# Antibody Fv substitutions against a bacterial virulence factor domain

The target is a bacterial virulence factor domain-containing protein.

Target sequence (residues unprefixed): MSEYQIMRWREIPSMVIARKGETTIKVMLESRFQEAIDEAAMRLGAIDADAYTSGWNRDPWVEADDSPDVLASRITQELEEDLSVEKLEALLNNIGEK

Starting Fv (heavy chain H:, light chain L:, each numbered sequentially): VH: EVQLQQSGAELVKAGASVKLSCPASGLTFIIQVSHWVKQRPEQGLEWIGRIYVGYGDTKFDPKFQGKATITADTSSNTAYLQLSSLTSEDTAVYYCARRLIPFIAYWGQGTTLTVSS VL: DIQMTQSSSSFSVSLGDRVTITCKATEDVRNWLAWYQQKPGSAPRLLISGASNLVTGVPSRFSGSGSGKDYTLSITSLQTEDVATYYCQQHNIRSTTFGGGTKLEIK

Predicted complex (target, then binder):
């Protein structure tokens, strides 16, 4: 079985990591996701090294049948489709509410 | 500890090309943007361009389009700057730099390039 | 295409002075601005991020302020080790631009 996890800064995804045995594949999302992370960090004032680093997190591993390269590409595409420009802007507008 | 250990000084003839390297160590597996900056003797800092490591997307200051090429090797965590058709105007110190935060935070020691006629 | 202008290329200063260095952008940079210190023979050092955030390990006599197009770096009670060249820089993921630098020189 392959498995994957999503790396995020706060709620914003950045990279998909997929693995099987000793094979590990990492696929980065489009640059607009890093742009959103940068904007989020600026809005939260999380722009010193300690504050920024604490924003990174990893989802739990999820099992799947595909090979790691197919799995990483598929999950990346799903994330990019689900998180449109409009949805990322909505996410940014709500960041810091708590 | 993050370290950017740039390749050693270069003396190269006008008209040739050069490729400078900047291996990084101490970086986590977080996505990185690698920058290159030029500084001629007793002059200011000039941004050359950057590469979005892993994704491979590059961007250059218009002044360096056609002069500079930026690449990266994710397996060795190394960024490269290639300069073509060298002239005396290319004699400078070249810095590689990386961001961890939305700002450049880590700088290499610089590589001195001297272009001879 | 954002340009960054530091109005003075050099200042003559005395130890203990309050020094203010200015940086002006051609467009609103929304506090996406950093300040760097560079000493001869060394790489630049990040002092201030996000216009006003003092980087850990940088002495508290340094501070940054400003908004929109106009930003300042202030040094209170200038020390010998503060004699250097200071650059502002606007940042975004698409491009970045440095100011021309301001060199501090002892009178």
């Amino acid at each position: 079985m392959s498995e994957y996890q999503i790396m995020r800064w706060r709620e914003i995804p950045s990279m998909v990591i997929a693995r099987k045995g000793e094979t590990t594949i990492k696929v980065m999302l489009e640059s607009r996701f890093q742009e959103a992370i940068d904007e989020a960090a600026m809005r939260l004032g999380a722009i010193d090294a300690d504050a920024y680093t604490s924003g990174w997190n990893r989802d739990p591993w999820v099992e799947a049948d595909d090979s790691p390269d197919v799995l990483a590409s598929r999950i990346t595409q799903e994330l990019e489709e689900d998180l449109s420009v409009e949805k990322l802007e909505a996410l940014l507008n709500n960041i810091g509410e708590k | 500890e993050v370290q950017l250990q740039q390749s050693g000084a270069e003396l190269v003839k006008a008209g040739a090309s050069v490729k400078l390297s900047c291996p990084a160590s101490g970086l986590t597996f977080i996505i990185q943007v690698s920058h290159w900056v030029k500084q001629r003797p007793e002059q200011g800092l000039e941004w050359i361009g950057r590469i979005y490591v892993g994704y491979g997307d590059t961007k250059f200051d218009p002044k360096f389009q056609g002069k500079a090429t930026i690449t990266a090797d994710t397996s060795s965590n190394t960024a490269y700057l290639q300069l073509s058709s060298l002239t005396s105007e290319d004699t400078a110190v070249y810095y590689c730099a990386r961001r961890l935060i939305p700002f450049i935070a880590y700088w290499g020691q610089g590589t001195t390039l001297t272009v001879s006629s | 295409d954002i340009q960054m202008t530091q109005s003075s290329s050099s200042f003559s200063v005395s130890l203990g002075d309050r020094v203010t260095i200015t940086c002006k952008a051609t467009e609103d940079v929304r506090n996406w601005l950093a300040w760097y210190q560079q000493k001869p023979g060394s790489a630049p050092r990040l002092l201030i991020s996000g216009a006003s955030n003092l980087v850990t390990g940088v002495p508290s006599r340094f501070s940054g302020s400003g908004s929109g197009k106009d930003y300042t770096l202030s040094i209170t009670s200038l020390q010998t080790e503060d004699v250097a060249t200071y650059y502002c820089q606007q940042h975004n993921i698409r491009s970045t631009t440095f100011g021309g630098g301001t060199k501090l020189e002892i009178k």

All structures and binding changes described here come from computer prediction, with nothing measured at the bench.

## The heavy-chain loops and their light-chain neighbors

The first design, H:I31W + H:I101H, sharply decreases predicted affinity. In the starting Fv, H:I31 only grazes S14, M28 and Q34, while H:I101 in CDR-H3 rests against I47 and Y52. The variant cannot be placed reliably on the target, so there are no new contacts to interpret. Either the bulky tryptophan or the more polar histidine could be responsible, and the starting Fv remains the current lead.

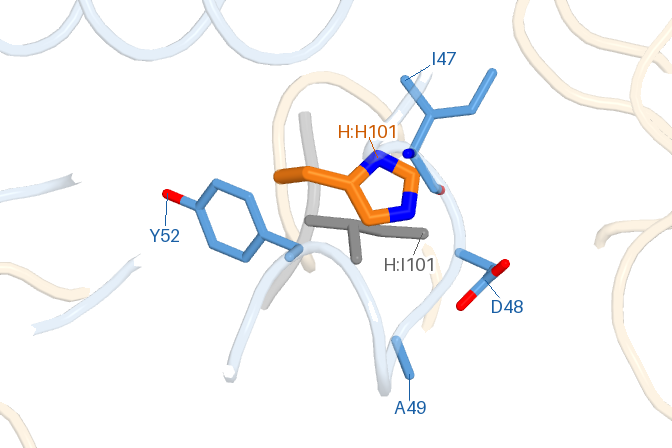
H:I101H with target I47, D48, A49 and Y52, showing the old side chain in gray, the new in orange and the target's residues in blue. Dashes in these pictures mark polar contacts in a single prediction; the text follows the consensus of the predictions, so the two can differ.

H:I31N, in CDR-H1, is predicted to be harmless but brings no gain and is not kept. Asparagine gives up the isoleucine's faint contacts, while H:F29 reaches W56 and H:D57 forms a hydrogen bond to S31. The isoleucine apparently contributes little in this setting, or the new contacts offset its loss.

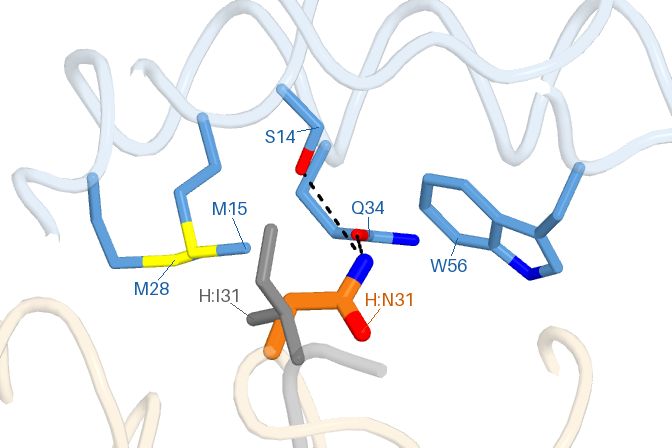
H:I31N with target S14, M15, M28, Q34 and W56.

H:L100I + L:W32Q is disfavored by the calculation. H:L100 sits against A49, whereas isoleucine only brushes Y52. In CDR-L1, L:W32 covers D38, E39 and M42 on a target helix, but glutamine keeps only M42, and the salt bridge from L:R30 to E39 disappears. Both sites lose contact, so neither substitution can be singled out.

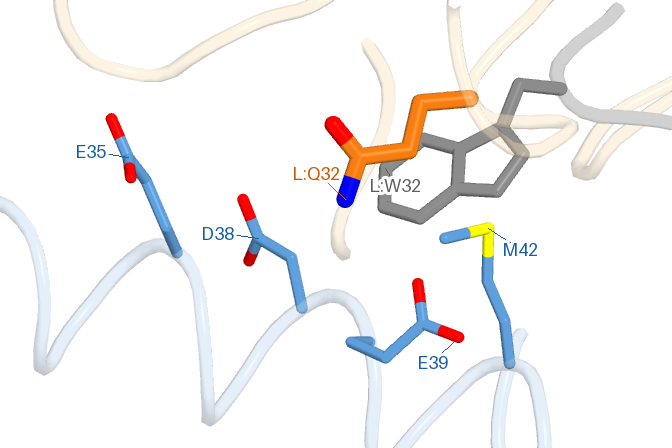
L:W32Q with target E35, D38, E39 and M42.

With H:I30P + L:I93P, predicted affinity increases, and the pair becomes the current lead. H:P30 keeps the isoleucine's contact with W56 and adds M7, both on target strands. L:P93 in CDR-L3 lies against E35, as its predecessor does. Elsewhere, H:F29 gains Y52, H:L100 gains D48 and H:I101 gains D38. Proline offers a compact nonpolar ring and restricts the backbone, which may help seat the loops, though each substitution's share is unknown.

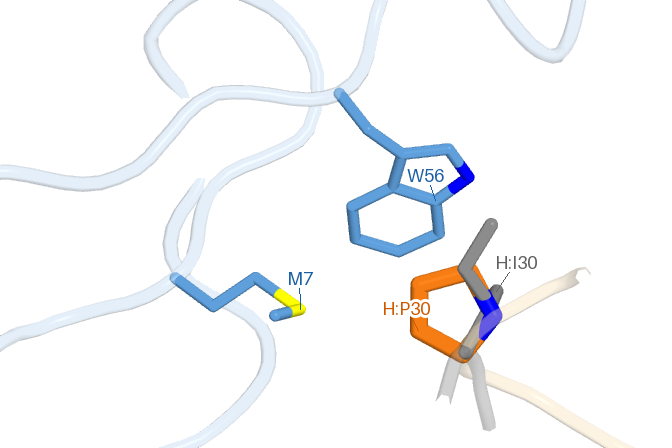
H:I30P with target M7 and W56.

## CDR-H2 and the light-chain edge

The predicted effect of H:Y52H + L:R30N is negative. In the current lead, H:Y52 leans on M28 and Q34, and L:R30 pairs with E39. Histidine merely skims S31, and asparagine trades the salt bridge for a glancing contact with M42. CDR-H1 gains contacts with W56 and M15, but CDR-H3 loses packing against D48, D38 and A41. The smaller ring and the missing charge are both plausible costs.

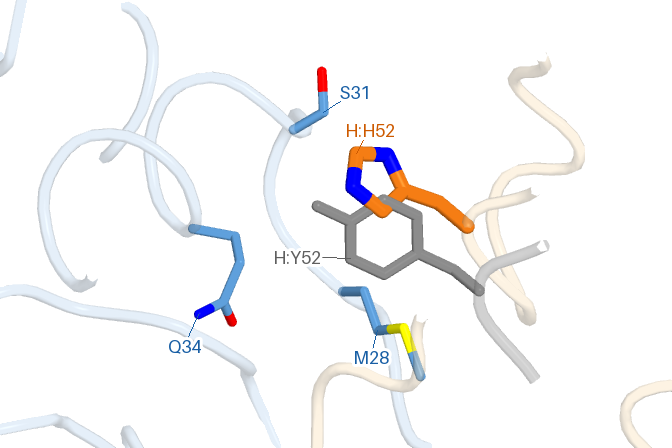
H:Y52H with target M28, S31 and Q34.

H:G54D is predicted to be helpful and joins the current lead. Neither glycine nor aspartate holds a steady target contact from this CDR-H2 position, and the only gain is in another loop, where H:I101 reaches I37. Replacing a flexible glycine might steady CDR-H2, but the contacts do not really explain the result.

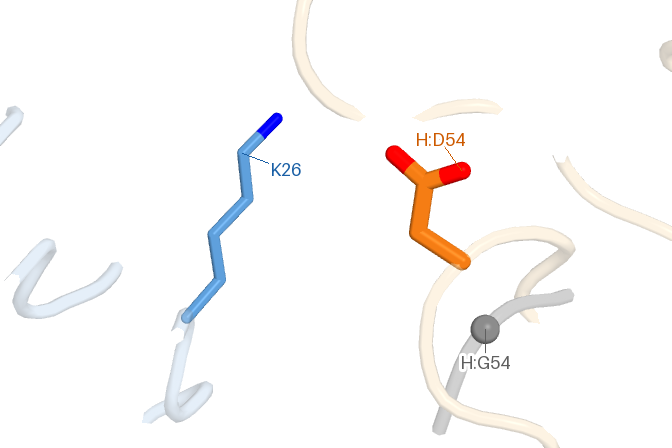
H:G54D with target K26.

L:P93L decreases predicted affinity, so the proline stays. Both side chains sit against E35, leaving no change in contacts to account for the difference. One reasonable inference is that proline helps set the shape of CDR-L3, which a larger, more flexible hydrophobic residue would not do.

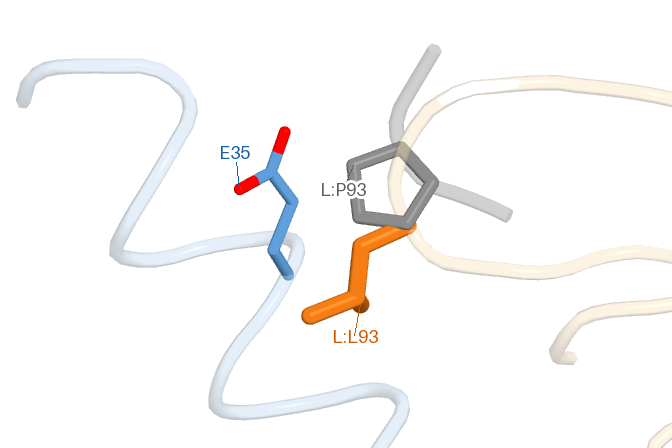
L:P93L with target E35.

H:Y55F is favored by the calculation and is carried forward. Tyrosine contacts only M28, whereas phenylalanine spreads across the strand residues M15, K26, V27 and M28. The neighboring H:D54 now forms a salt bridge with K26. A hydroxyl is costly to bury without a hydrogen-bond partner, so removing it probably lets the ring settle into this largely nonpolar patch and bring the aspartate within reach of the lysine.

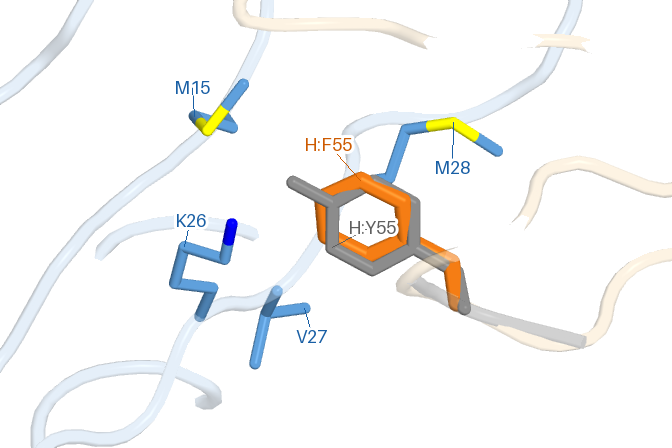
H:Y55F with target M15, K26, V27 and M28.

L:N31D leaves predicted affinity essentially unchanged, and the current lead keeps its asparagine. Both residues make only marginal contact with M42. Although this position lies between L:R30 and L:W32, which engage acidic target residues, its side chain seems too peripheral for an added negative charge to matter.

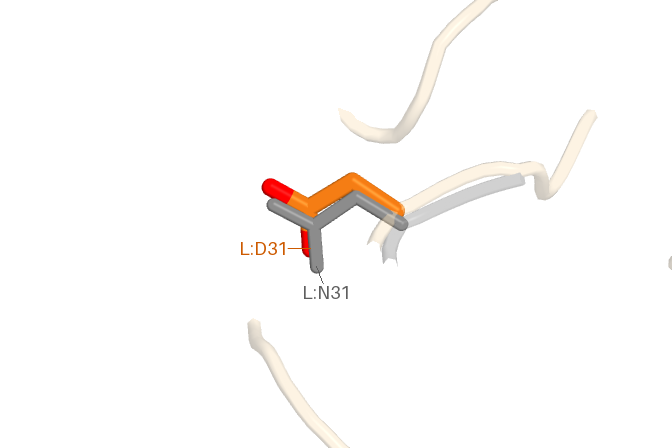
L:N31D, with no target residue near enough to be drawn.

## CDR-H3, CDR-H1 and the helix around D38

H:P30V + H:I101R is predicted to be very harmful. Valine retains the proline's contacts with M7 and W56. H:I101 nestles among I37, D38, A41 and Y52, and arginine keeps I37 and Y52, loses A41 and makes a salt bridge with D38. Meanwhile, H:D57 replaces H:I31 against M28. A long, charged side chain may suit this mostly hydrophobic site poorly, or CDR-H1 may miss its proline. Either way, a new salt bridge does not guarantee a better design.

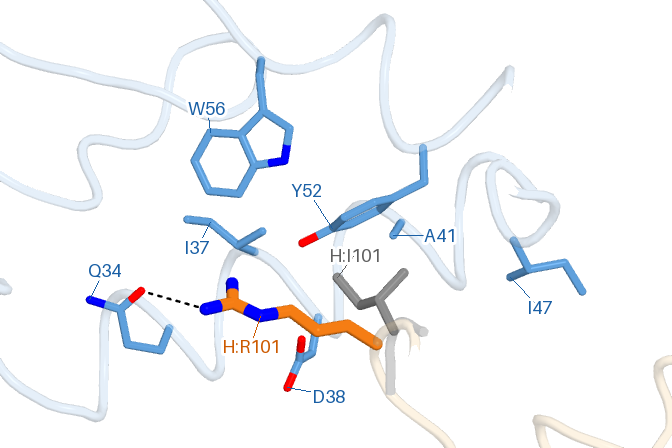
H:I101R with nearby target residues, including I37, D38, A41 and Y52.

For H:P30F + H:L100I, the predicted effect is strongly negative. Phenylalanine still meets M7 and W56. Leucine's packing against D48, A49 and Y52, however, dwindles to light touches on A49 and Y52 with isoleucine. H:I31 also loses M28, and H:I101 loses A41. Branching closer to the backbone may spoil the fit in CDR-H3, and the large ring may displace CDR-H1, but the two effects cannot be separated.

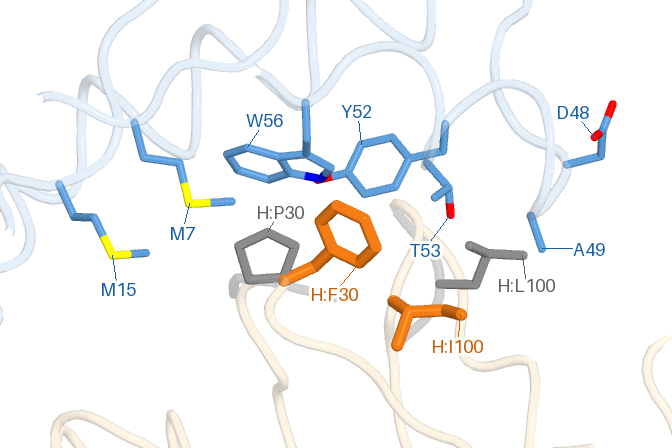
H:P30F + H:L100I with target M7, M15, D48, A49, Y52, T53 and W56.

Predicted affinity decreases with H:P102N. Proline lies against D38 and M42, while asparagine holds only D38. H:L100 loses A49, H:I101 loses I37 and H:Y52 loses Q34, and new contacts from H:F29 to A49 and H:R99 to Q34 do not make up the difference. The proline likely provides both a nonpolar surface for the methionine and a bend that positions its CDR-H3 neighbors.

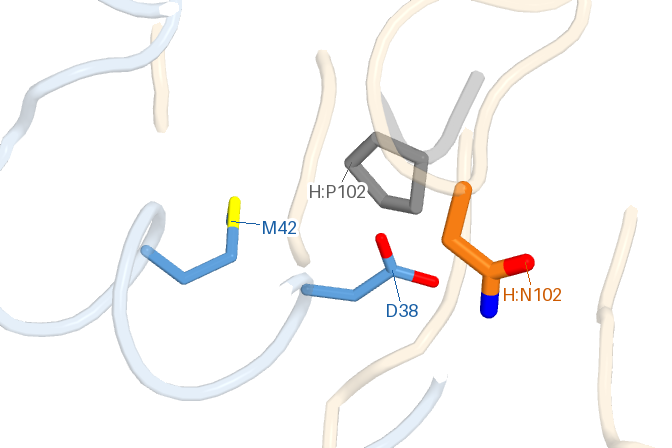
H:P102N with target D38 and M42.

The calculation disfavors H:R99M. Arginine forms a salt bridge with D38, whereas methionine, long but uncharged, finds no stable partner on the target. H:I101 also slips away from I37 and A41. This suggests that the charge pair helps hold the hydrophobic part of CDR-H3 against the helix.

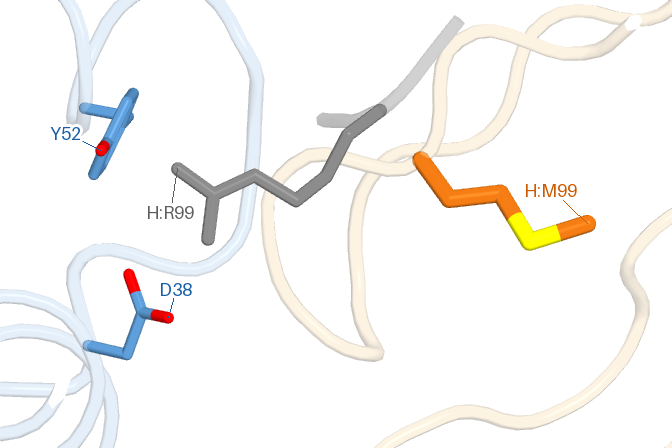
H:R99M with target D38 and Y52.

H:R99K + L:N53M is neutral in the calculation and is not adopted. Lysine preserves the salt bridge to D38, and methionine in CDR-L2 rests on I47 just as asparagine does. Set beside H:R99M, this suggests that positive charge matters more at H:99 than arginine's particular shape, although opposing effects of the two substitutions could be cancelling out.

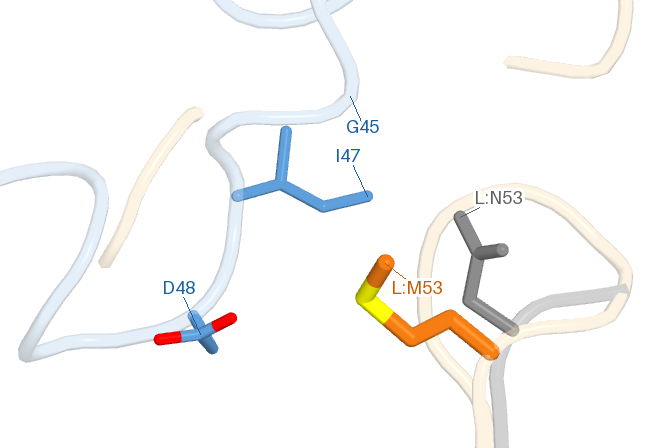
L:N53M with target G45, I47 and D48.

## Packing across the helices and strands

L:W32N is predicted to be harmful. Tryptophan's broad ring spans D38, E39 and M42, but asparagine hardly reaches E39. The L:R30 salt bridge to E39 is lost, as in the design containing L:W32Q, and H:I101 loses I37. Small amides apparently cannot replace a large, flat surface that covers the helix and may also support the neighboring charge pair.

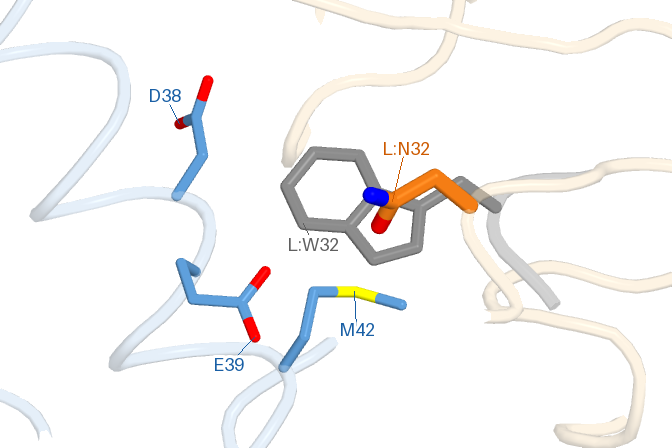
L:W32N with target D38, E39 and M42.

H:P30G produces a large decrease in predicted affinity. Proline's packing against M7 and W56 gives way to faint contacts with M7, Y52 and W56. H:F29 shifts from Y52 to T53 and W56, H:I31 loses W56, and H:Y52 loses Q34. This single substitution shows that the position matters in its own right, probably because glycine both removes nonpolar surface and loosens the loop.

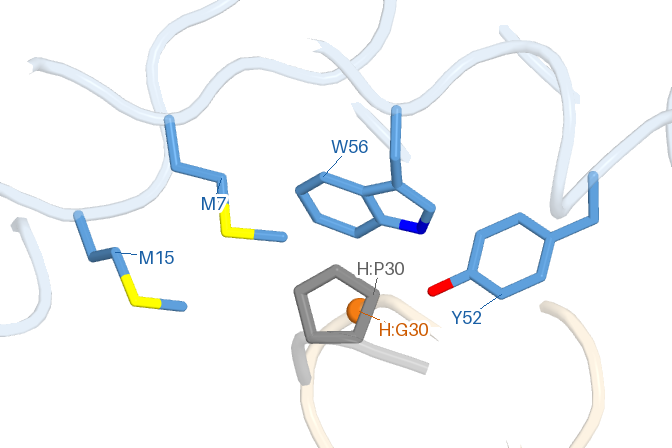
H:P30G with target M7, M15, Y52 and W56.

H:Y52L has a negative predicted effect. Leucine keeps the tyrosine's contact with M28 but misses Q34. H:F55 loses V27 and H:I101 loses I37, although L:W32 gains a hydrogen bond to E39. Histidine at this position also fails to reach Q34, so tyrosine's longer aromatic side chain may be what bridges the strand and the helix.

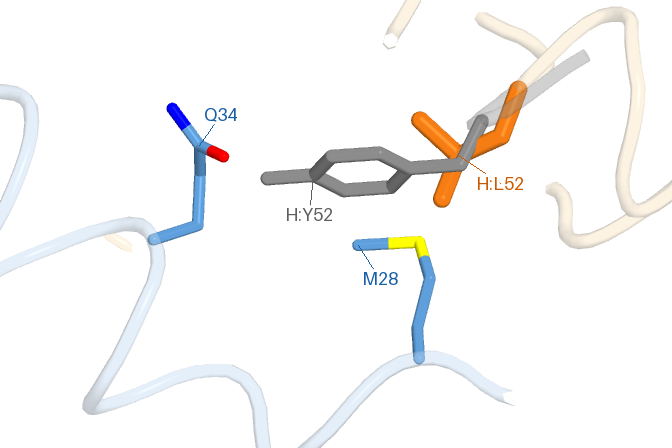
H:Y52L with target M28 and Q34.

H:L100V is disfavored by the calculation. Leucine reaches D48, A49 and Y52, while the shorter valine only grazes Y52. H:P102 picks up I47 and Y52, but H:I101 loses I37, D38 and A41. Valine and isoleucine both branch at the beta carbon and both lose contact here, which points to leucine's shape mattering beyond its hydrophobicity.

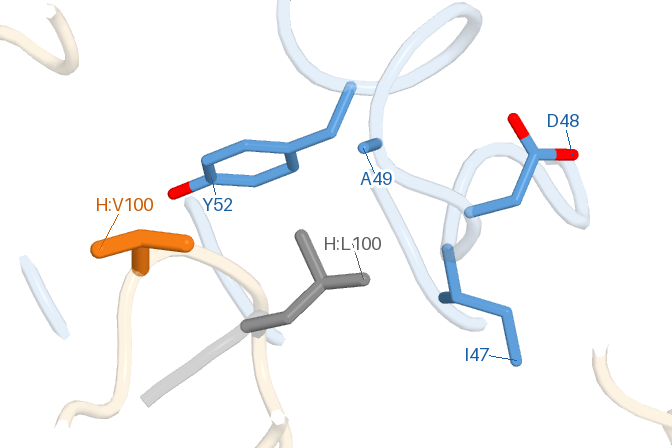
H:L100V with target I47, D48, A49 and Y52.

## The whole interface

The best design overall carries H:I30P + H:G54D + H:Y55F + L:I93P. Its predicted affinity is far higher than that of the starting Fv, and its interface is modelled with confidence.

Final Fv: VH: EVQLQQSGAELVKAGASVKLSCPASGLTFPIQVSHWVKQRPEQGLEWIGRIYVDFGDTKFDPKFQGKATITADTSSNTAYLQLSSLTSEDTAVYYCARRLIPFIAYWGQGTTLTVSS VL: DIQMTQSSSSFSVSLGDRVTITCKATEDVRNWLAWYQQKPGSAPRLLISGASNLVTGVPSRFSGSGSGKDYTLSITSLQTEDVATYYCQQHNPRSTTFGGGTKLEIK

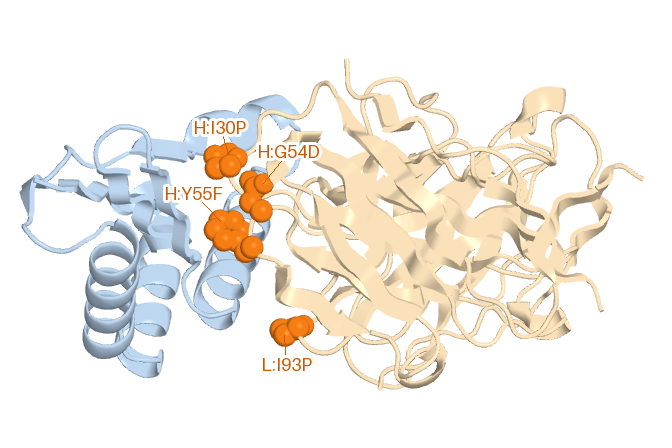
The final complex, with the target in pale blue, the binder in pale orange and side chains that differ from the start as orange spheres.

Against the target's helices, the predictions favor a closely fitted, nonpolar CDR-H3: leucine at H:100 for D48, A49 and Y52, isoleucine at H:101 for I37, A41 and Y52, and proline at H:102 for D38 and M42. The broad ring of L:W32 covers D38, E39 and M42, joined at M42 by the untested H:F103. Positive charges complement the acidic residues, with arginine or apparently lysine at H:99 for D38, and arginine at L:30 for E39. The evidence for H:I101 and L:R30 comes only from paired substitutions.

Against the strands, the predictions favor proline at H:30 on M7 and W56, phenylalanine at H:55 on the patch around M15 and M28, aspartate at H:54 beside K26, and tyrosine at H:52 reaching from M28 to helical Q34. At the light-chain edge, proline is preferred to leucine at L:93. L:31 and probably L:53 tolerate some change, as does H:31 with asparagine in the starting Fv.

The calculations argue against glycine at H:30, beta-branched residues at H:100, loss of the charge at H:99, and smaller side chains at H:52 or L:32. They also disfavor asparagine at H:102 and give no support to polar or charged residues at H:101, even when a new salt bridge appears.